Q: The target is a PH domain-containing protein from Nitrobacteraceae.

Target sequence: MSWDKPFREPIELPDGNTLVSLRDAGAYITQLSPSEHDAKEWQTAMHCLIEAADYGGPVSFARLGVAQALHRHQEKVFDPTRKRSRWRKPGLS

Starting minibinder sequence: PSLRDVVREILRDYKREKRRKGVDPNAAIREAARIVEGYDDERLKKYFNAAARLKVGPEEYDDLIDELERYLQ

Predicted starting complex, target first:
């Protein structure tokens, strides 16, 4: 129930899947590599998720934390095959 | 007035100042975190310390304040 709270707007992942609820985001974070899981951005996101799910905290903070963590690598690497696809399309292609 | 009331009023004060001075909403969250450190509420301390790491944009501030005020009731 509390972990089933939806984000105001689903979060789109690079692979085409979306995170609709706090539970979806939590599950996503627990499956990250250890180096990603240790990143400050992902730890902040998890903390905000737990507060929203278990203690009535703002879901908007949780969404913001996840969105900022997803973009932590945005300026580092681009898909060199971009002209054939727009970017690594969300899991459907 | 409870700790929650004091923090809520600080956030409202920064929202009011924003119209006059273009105040950074992240500064409001950091000030609330600093004040919470003076009270004996470990969960709220940890939460505001985590929130202070977020970069809240102007378009998110009003919605976030509404949610925080509800959370602090």
């Amino acid at each position: 129930m509390s972990w089933d709270k939806p984000f105001r707007e689903p979060i789109e992942l690079p692979d085409g899947n979306t995170l609709v609820s706090l539970r979806d985001a939590g599950a996503y974070i627990t499956q990250l590599s250890p180096s990603e899981h240790d990143a400050k951005e992902w730890q902040t996101a998890m903390h905000c998720l737990i507060e929203a799910a278990d203690y009535g905290g703002p879901v908007s903070f949780a969404r913001l934390g996840v969105a900022q963590a997803l973009h932590r690598h945005q300026e580092k690497v681009f898909d060199p095959t971009r002209k054939r696809s727009r970017w690594r399309k969300p899991g459907l292609s | 007035p409870s700790l929650r009331d004091v923090v809520r009023e600080i956030l409202r004060d920064y929202k009011r100042e924003k119209r006059r001075k273009g105040v950074d909403p992240n500064a409001a969250i950091r000030e609330a975190a600093r004040i919470v450190e003076g009270y004996d509420d470990e969960r709220l301390k940890k939460y505001f310390n985590a929130a202070a790491r977020l970069k809240v944009g102007p378009e998110e501030y009003d919605d976030l304040i509404d949610e925080l005020e509800r959370y602090l009731q």

A: All structures and binding effects here are computed, and only experiments could confirm them.

Q: What happens with Arg53→Ile and Tyr71→Glu in the binder?

A: This mutant is predicted to bind more weakly than the starting design, which remains the baseline. Arg53, in helix 3, only grazes target Thr44. Tyr71, in helix 4, hydrogen-bonds to target Glu51 and lies along the target loop from Tyr55 to Pro58. Replacing that ring with a negative charge near Glu51 is a plausible cause, but the mutations come together and the mutant cannot be placed reliably.

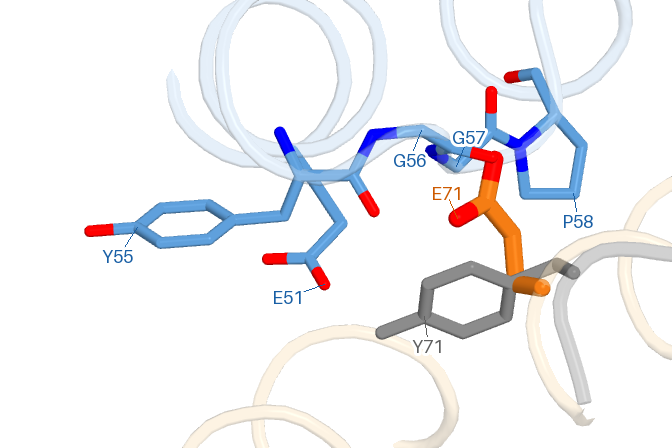
Tyr71→Glu is overlaid on the earlier pose, with the old side chain gray, the new one orange, and target Glu51 and Tyr55 through Pro58 blue. Only one of the repeated predictions is pictured each time, with dashes for its possible hydrogen bonds; the text goes by what most predictions agree on, which may be fewer bonds.

Q: How about Tyr14→Phe with Tyr47→Phe?

A: The pair is predicted to bind more tightly and becomes the baseline. Position 14, in helix 1, has no lasting target contact either way. In helix 3, Tyr47 touches target Glu51, Pro58 and Phe61, while Phe47 keeps only Pro58. Binder Asp63 leaves target Arg8 and hydrogen-bonds to Ser60, and binder Ile29 and Glu67 give up some contact. Each mutation removes a hydroxyl, but neither can be credited alone.

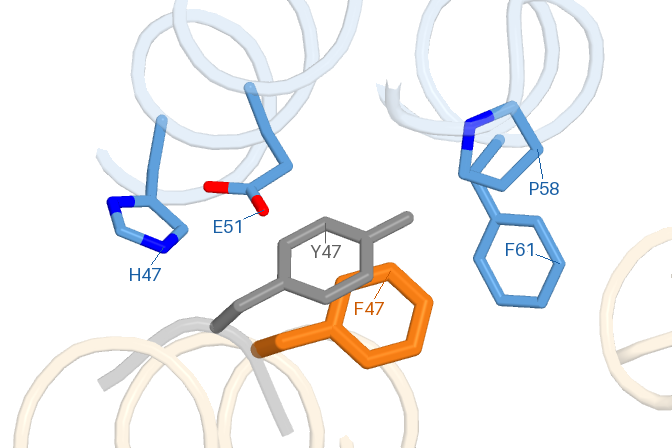
Tyr47→Phe is shown with target His47, Glu51, Pro58 and Phe61.

Q: What does Arg53→Val do?

A: Predicted binding is about the same, so the baseline keeps arginine. Arg53 rests against target Lys40 and Thr44, bringing like charges close. Valine gives up both the packing and the repulsion, which may offset each other. The backbone hydrogen bond to target Gln68 survives, as it requires no particular side chain.

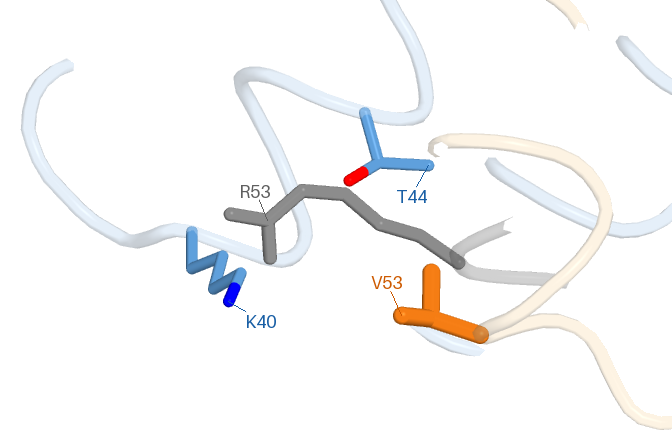
Arg53→Val appears beside target Lys40 and Thr44.

Q: And Arg53→Glu together with Asp63→Ile?

A: That combination is predicted to bind more weakly and is dropped. Glu53 forms an attractive-looking salt bridge with target Lys40 and a hydrogen bond to Thr44. In helix 4, however, Ile63 trades the hydrogen bond to target Ser60 for contact with Pro58. Losing that polar interaction may outweigh the new ones, though the two effects are not separated.

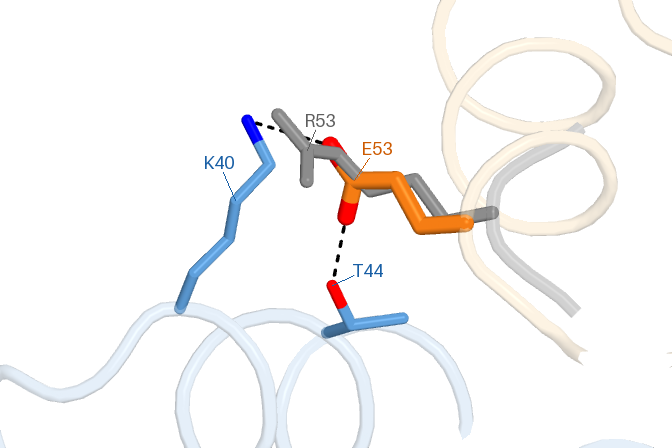
Arg53→Glu is drawn with target Lys40 and Thr44.

Q: How does Leu54→Tyr fare?

A: It is predicted to bind much more weakly, and leucine stays. Leu54 sits in the loop between helices 3 and 4, against the hydrophobic side chains of target Phe61 and Leu64. Tyrosine is longer, more rigid and polar at its tip, so it may not fit there. No dependable model of the complex emerges to check this.

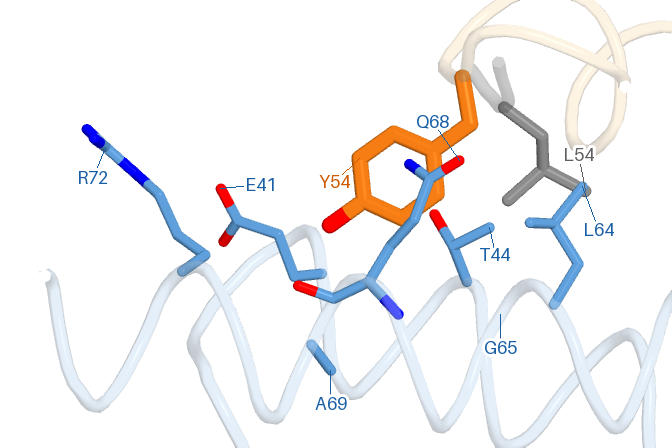
Leu54→Tyr is superimposed on the earlier pose near target Thr44, Leu64, Gly65 and Gln68.

Q: What about Leu54→Asn?

A: This mutant is also predicted to bind far more weakly, leaving the baseline unchanged. Its placement is uncertain, but asparagine is close to leucine in size, so excess bulk is an unlikely cause. A polar amide is probably a poor partner for target Phe61 and Leu64.

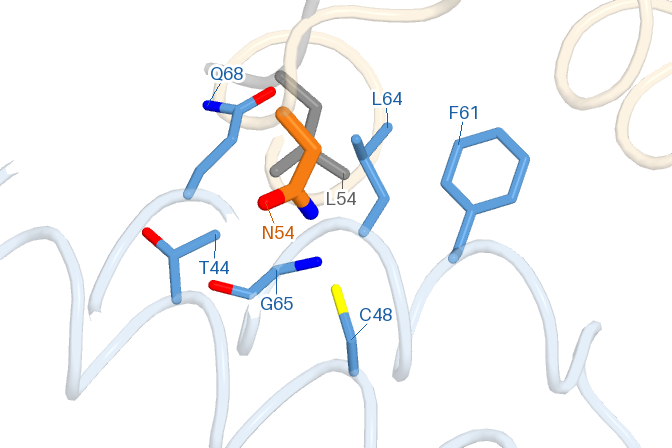
Laid onto the earlier pose, Leu54→Asn appears among target Thr44, Cys48, Phe61 and Leu64.

Q: What comes of Asp63→Asn?

A: The mutant is predicted to bind more weakly, so aspartate is retained. Both residues hydrogen-bond to target Ser60, and the contacts alone do not explain the difference. A charged carboxylate may accept that bond better than a neutral amide does.

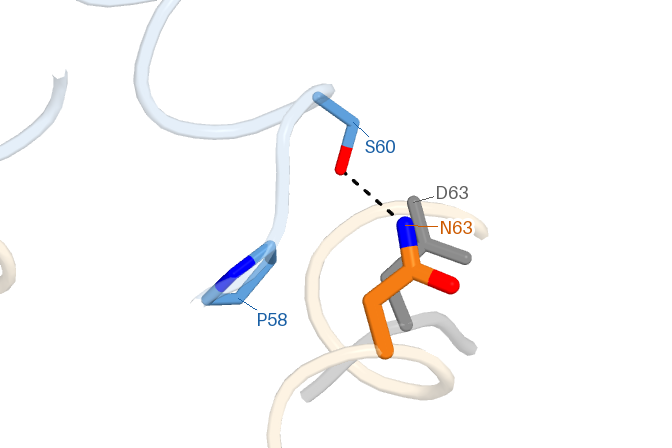
Asp63→Asn is shown next to target Pro58 and Ser60.

Q: And the binder's Tyr61→Phe?

A: Binding is predicted to be essentially unchanged, and the mutation is not adopted. Neither ring at this helix 4 position steadily touches the target. Nearby contacts shuffle: binder Phe47 reaches target Phe61 as binder Val56 leaves it, and binder Glu67 replaces Asp63 in hydrogen-bonding to target Ser60, though through that serine's backbone.

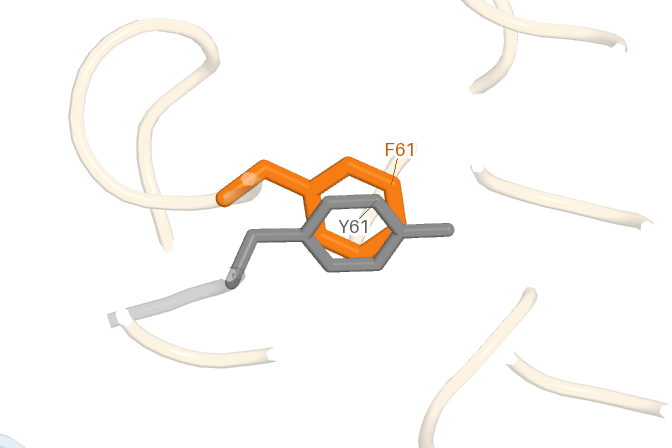
Binder Tyr61→Phe is shown with no target residue near enough to draw.

Q: What is the effect of Leu54→Trp?

A: With tryptophan, the design is predicted to bind much more weakly, so Leu54 remains. No trustworthy pose shows what replaces its contacts with target Phe61 and Leu64. Taken with tyrosine and asparagine, this suggests that the site needs both a nonpolar surface and a moderate size.

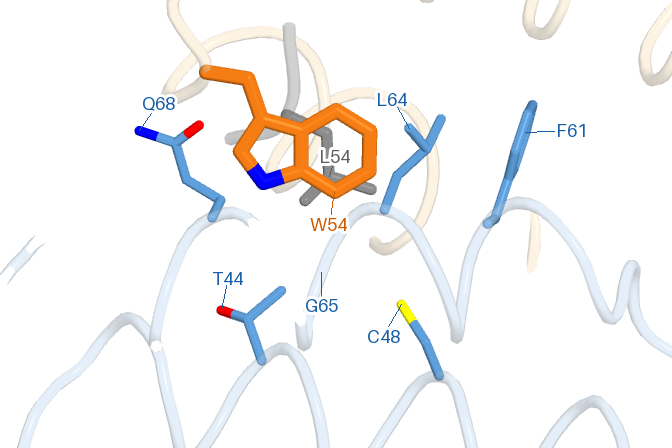
Leu54→Trp is pictured with target Thr44, Cys48, Phe61, Leu64 and Gln68.

Q: How does Glu67→Ala turn out?

A: It is predicted to bind much more tightly and becomes the baseline. This helix 4 position touches target Pro58 before and after. Elsewhere, binder Ile29 and Phe47 gain contact with target Phe61, and binder Arg43 with target Glu51. Alanine favors helices and removes a long, charged side chain from beside a nonpolar proline, which may let the surrounding surfaces settle together.

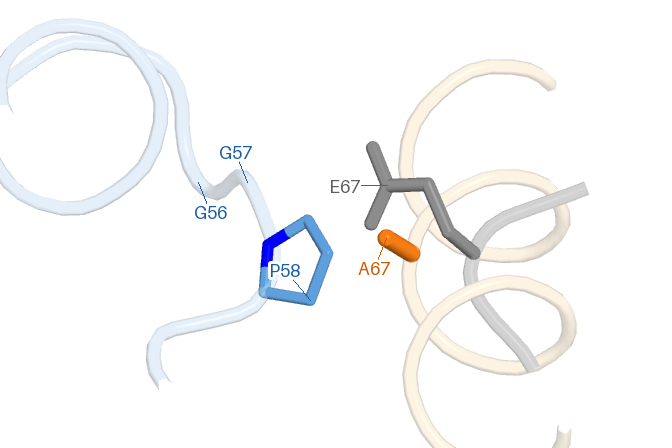
Glu67→Ala is shown by target Gly56, Gly57 and Pro58.

Q: What happens with Asp63→Trp?

A: The result is predicted to bind far more weakly and is set aside. The small carboxylate that hydrogen-bonds to target Ser60 gives way to a bulky ring system. Crowding is possible, although the bound arrangement is unresolved. Isoleucine, asparagine and tryptophan all remove the negative charge here, which may be their shared drawback.

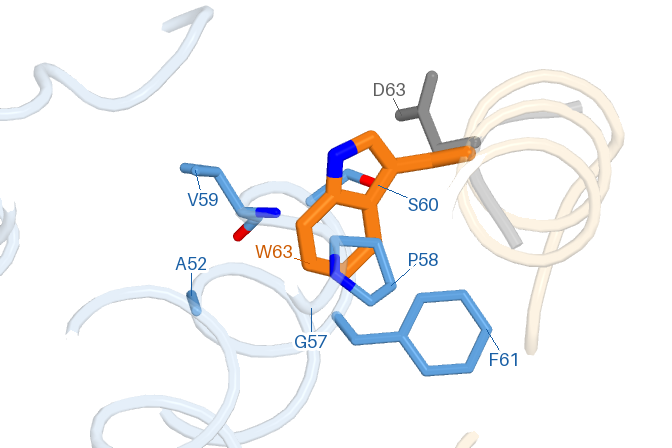
Asp63→Trp is placed on the earlier pose beside target Pro58, Val59, Ser60 and Phe61.

Q: And Glu59→Tyr?

A: Predicted binding hardly moves, so the baseline holds. Glu59, in helix 4, forms a salt bridge with target Arg8. Tyrosine instead lies against target Arg8 and Ser60, while binder Ile29 loses target Phe61. The ring's packing may roughly repay the lost charge pair.

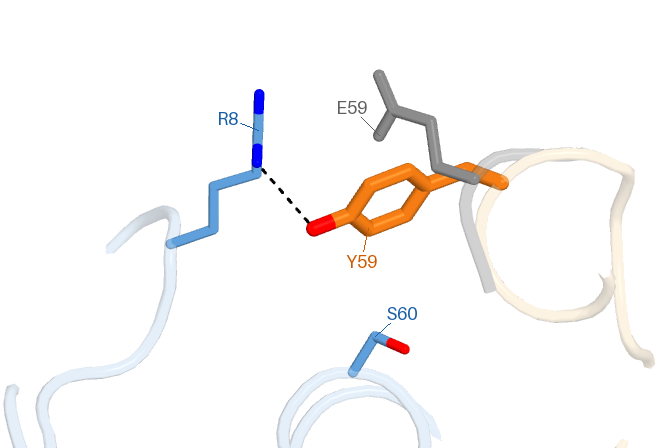
Glu59→Tyr appears with target Arg8 and Ser60.

Q: What do Ala50→Glu and Glu60→Gln do together?

A: This mutant is predicted to bind much more weakly, and neither mutation is kept. In helix 3, Glu50 retains alanine's contact with target Thr44 and adds a hydrogen bond to target His47. In helix 4, Glu60 touches target Ser60, Phe61 and Leu64, whereas Gln60 loses Ser60. Binder Arg43 and Phe47 also stop packing against target Glu51, and binder Ile29 leaves target Phe61. Either mutation could be disturbing the wider fit.

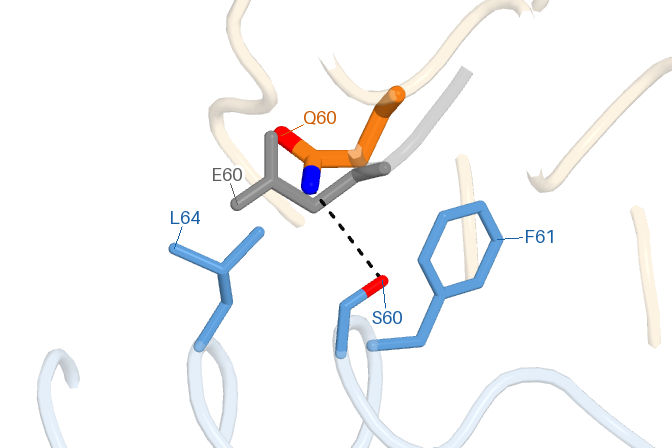
Glu60→Gln is drawn beside target Ser60, Phe61 and Leu64.

Q: What about Glu60→Val on its own?

A: It too is predicted to bind far more weakly, so glutamate stays. Valine reaches target Phe61 but not Ser60 or Leu64, and the same packing by binder Ile29, Arg43 and Phe47 disappears. Helix 3 gains contacts with target Thr44 and His47, apparently without compensating. A short, branched side chain seems unable to cover the surface that glutamate spans.

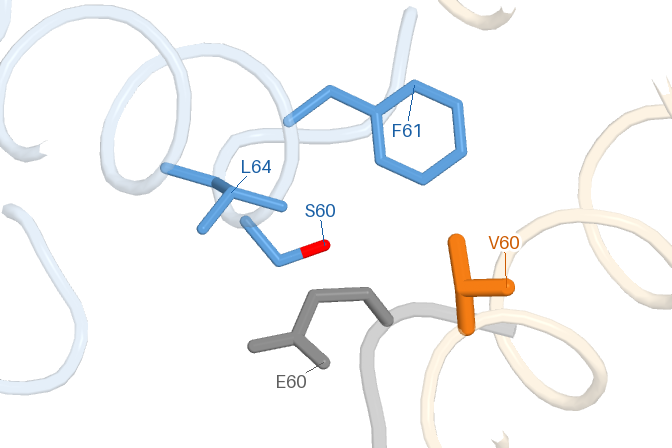
Glu60→Val is shown with target Ser60, Phe61 and Leu64.

Q: And Glu60→Arg?

A: The arginine mutant is predicted to bind much more weakly and is also discarded. It still touches target Ser60 and Phe61, but loses Leu64 and brings a positive charge near target Arg8. Length alone appears insufficient. Across glutamine, valine and arginine, the likeliest reading is that glutamate's negative charge matters, perhaps along with its reach.

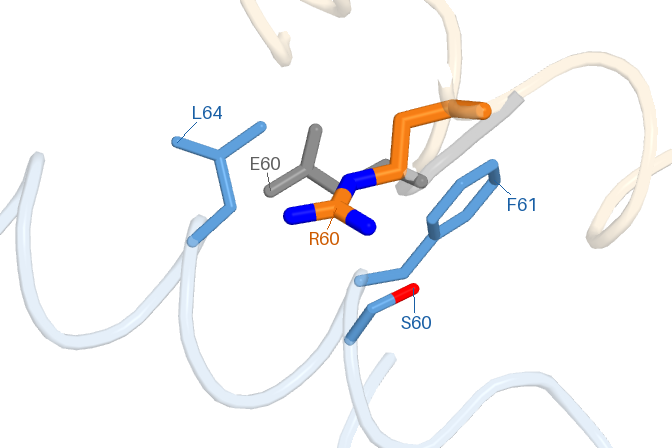
Glu60→Arg is pictured near target Ser60, Phe61 and Leu64.

Q: What does the reversal Phe47→Tyr do?

A: It is predicted to bind about as tightly as the baseline, which keeps Phe47. Phenylalanine touches target Glu51, Pro58 and Phe61, while tyrosine touches target Cys48 and Glu51. Either ring seems acceptable here. Because Ala67 is now present, this does not settle which mutation mattered in the earlier pairing with Tyr14→Phe.

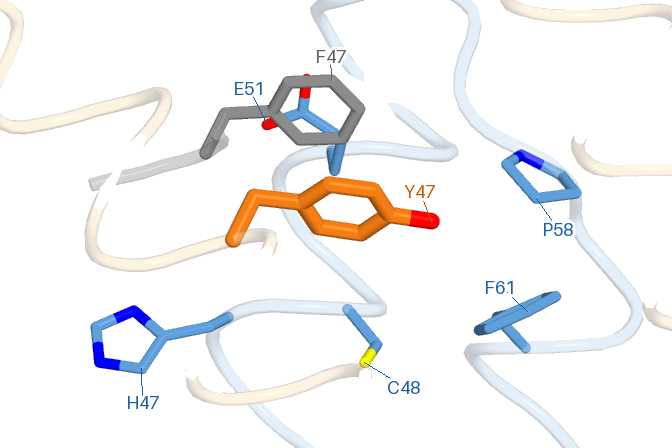
Phe47→Tyr appears among target His47, Cys48, Glu51, Pro58 and Phe61.

Q: How does Phe48→Tyr fare?

A: This mutant is predicted to bind more tightly and becomes the baseline. Position 48, in helix 3, makes no persistent target contact with either ring. Binder Phe47 gains target Cys48, binder Leu64 gains target Pro58, and binder Ala67 shifts from Pro58 to Gly57, while binder Arg43 and Glu60 lose some packing. The hydroxyl may act indirectly by adjusting the binder's helices, but the contacts give no clear cause.

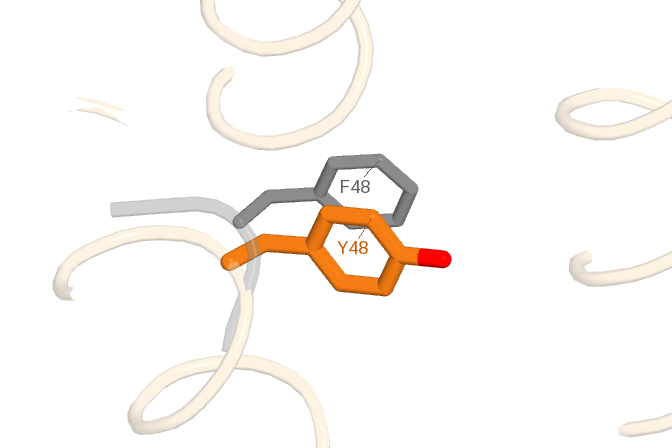
Phe48→Tyr is shown without target residues, as none lies close enough.

Q: Which design comes out best overall?

A: The one carrying Tyr14→Phe, Tyr47→Phe, Phe48→Tyr and Glu67→Ala. It is predicted to bind much more tightly than the starting design, and its interface is modelled with confidence.

Final sequence: PSLRDVVREILRDFKREKRRKGVDPNAAIREAARIVEGYDDERLKKFYNAAARLKVGPEEYDDLIDALERYLQ

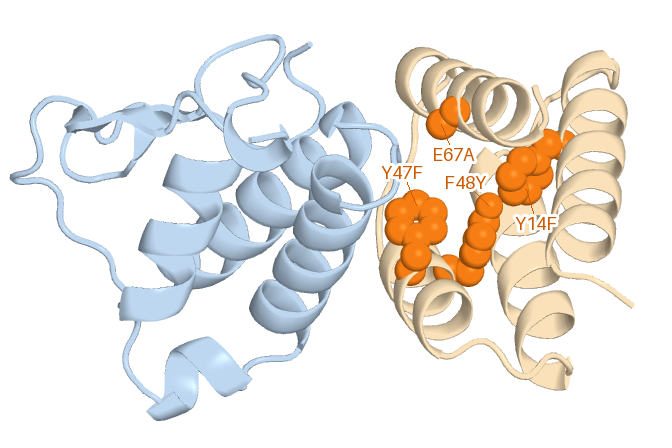
The whole final complex shows the target in pale blue, the binder in pale orange and the side chains that differ from the start as orange spheres.

Q: What does this target want from a binder?

A: The predictions favor nonpolar cover over target Pro58, Phe61 and Leu64, supplied by binder Ile29, Phe47, Ala51, Leu54, Val56 and Leu64. Among the positions varied, they favor leucine at 54, either phenylalanine or tyrosine at 47, and a small alanine at 67 against the target loop. Away from direct contact, they prefer tyrosine at 48.

Around that patch, binder Arg43 pairs with target Glu51, and the backbone at binder positions 53 and 55 hydrogen-bonds to target Gln68. Binder Glu60 and Asp63 are best left acidic, the latter bonding to target Ser60, whereas valine at 53 and tyrosine at 59 are tolerated. The predictions argue against large rings or a polar amide at 54, against removing the charge at 60 or 63, and, less certainly, against exchanging Tyr71 for an acid beside target Glu51.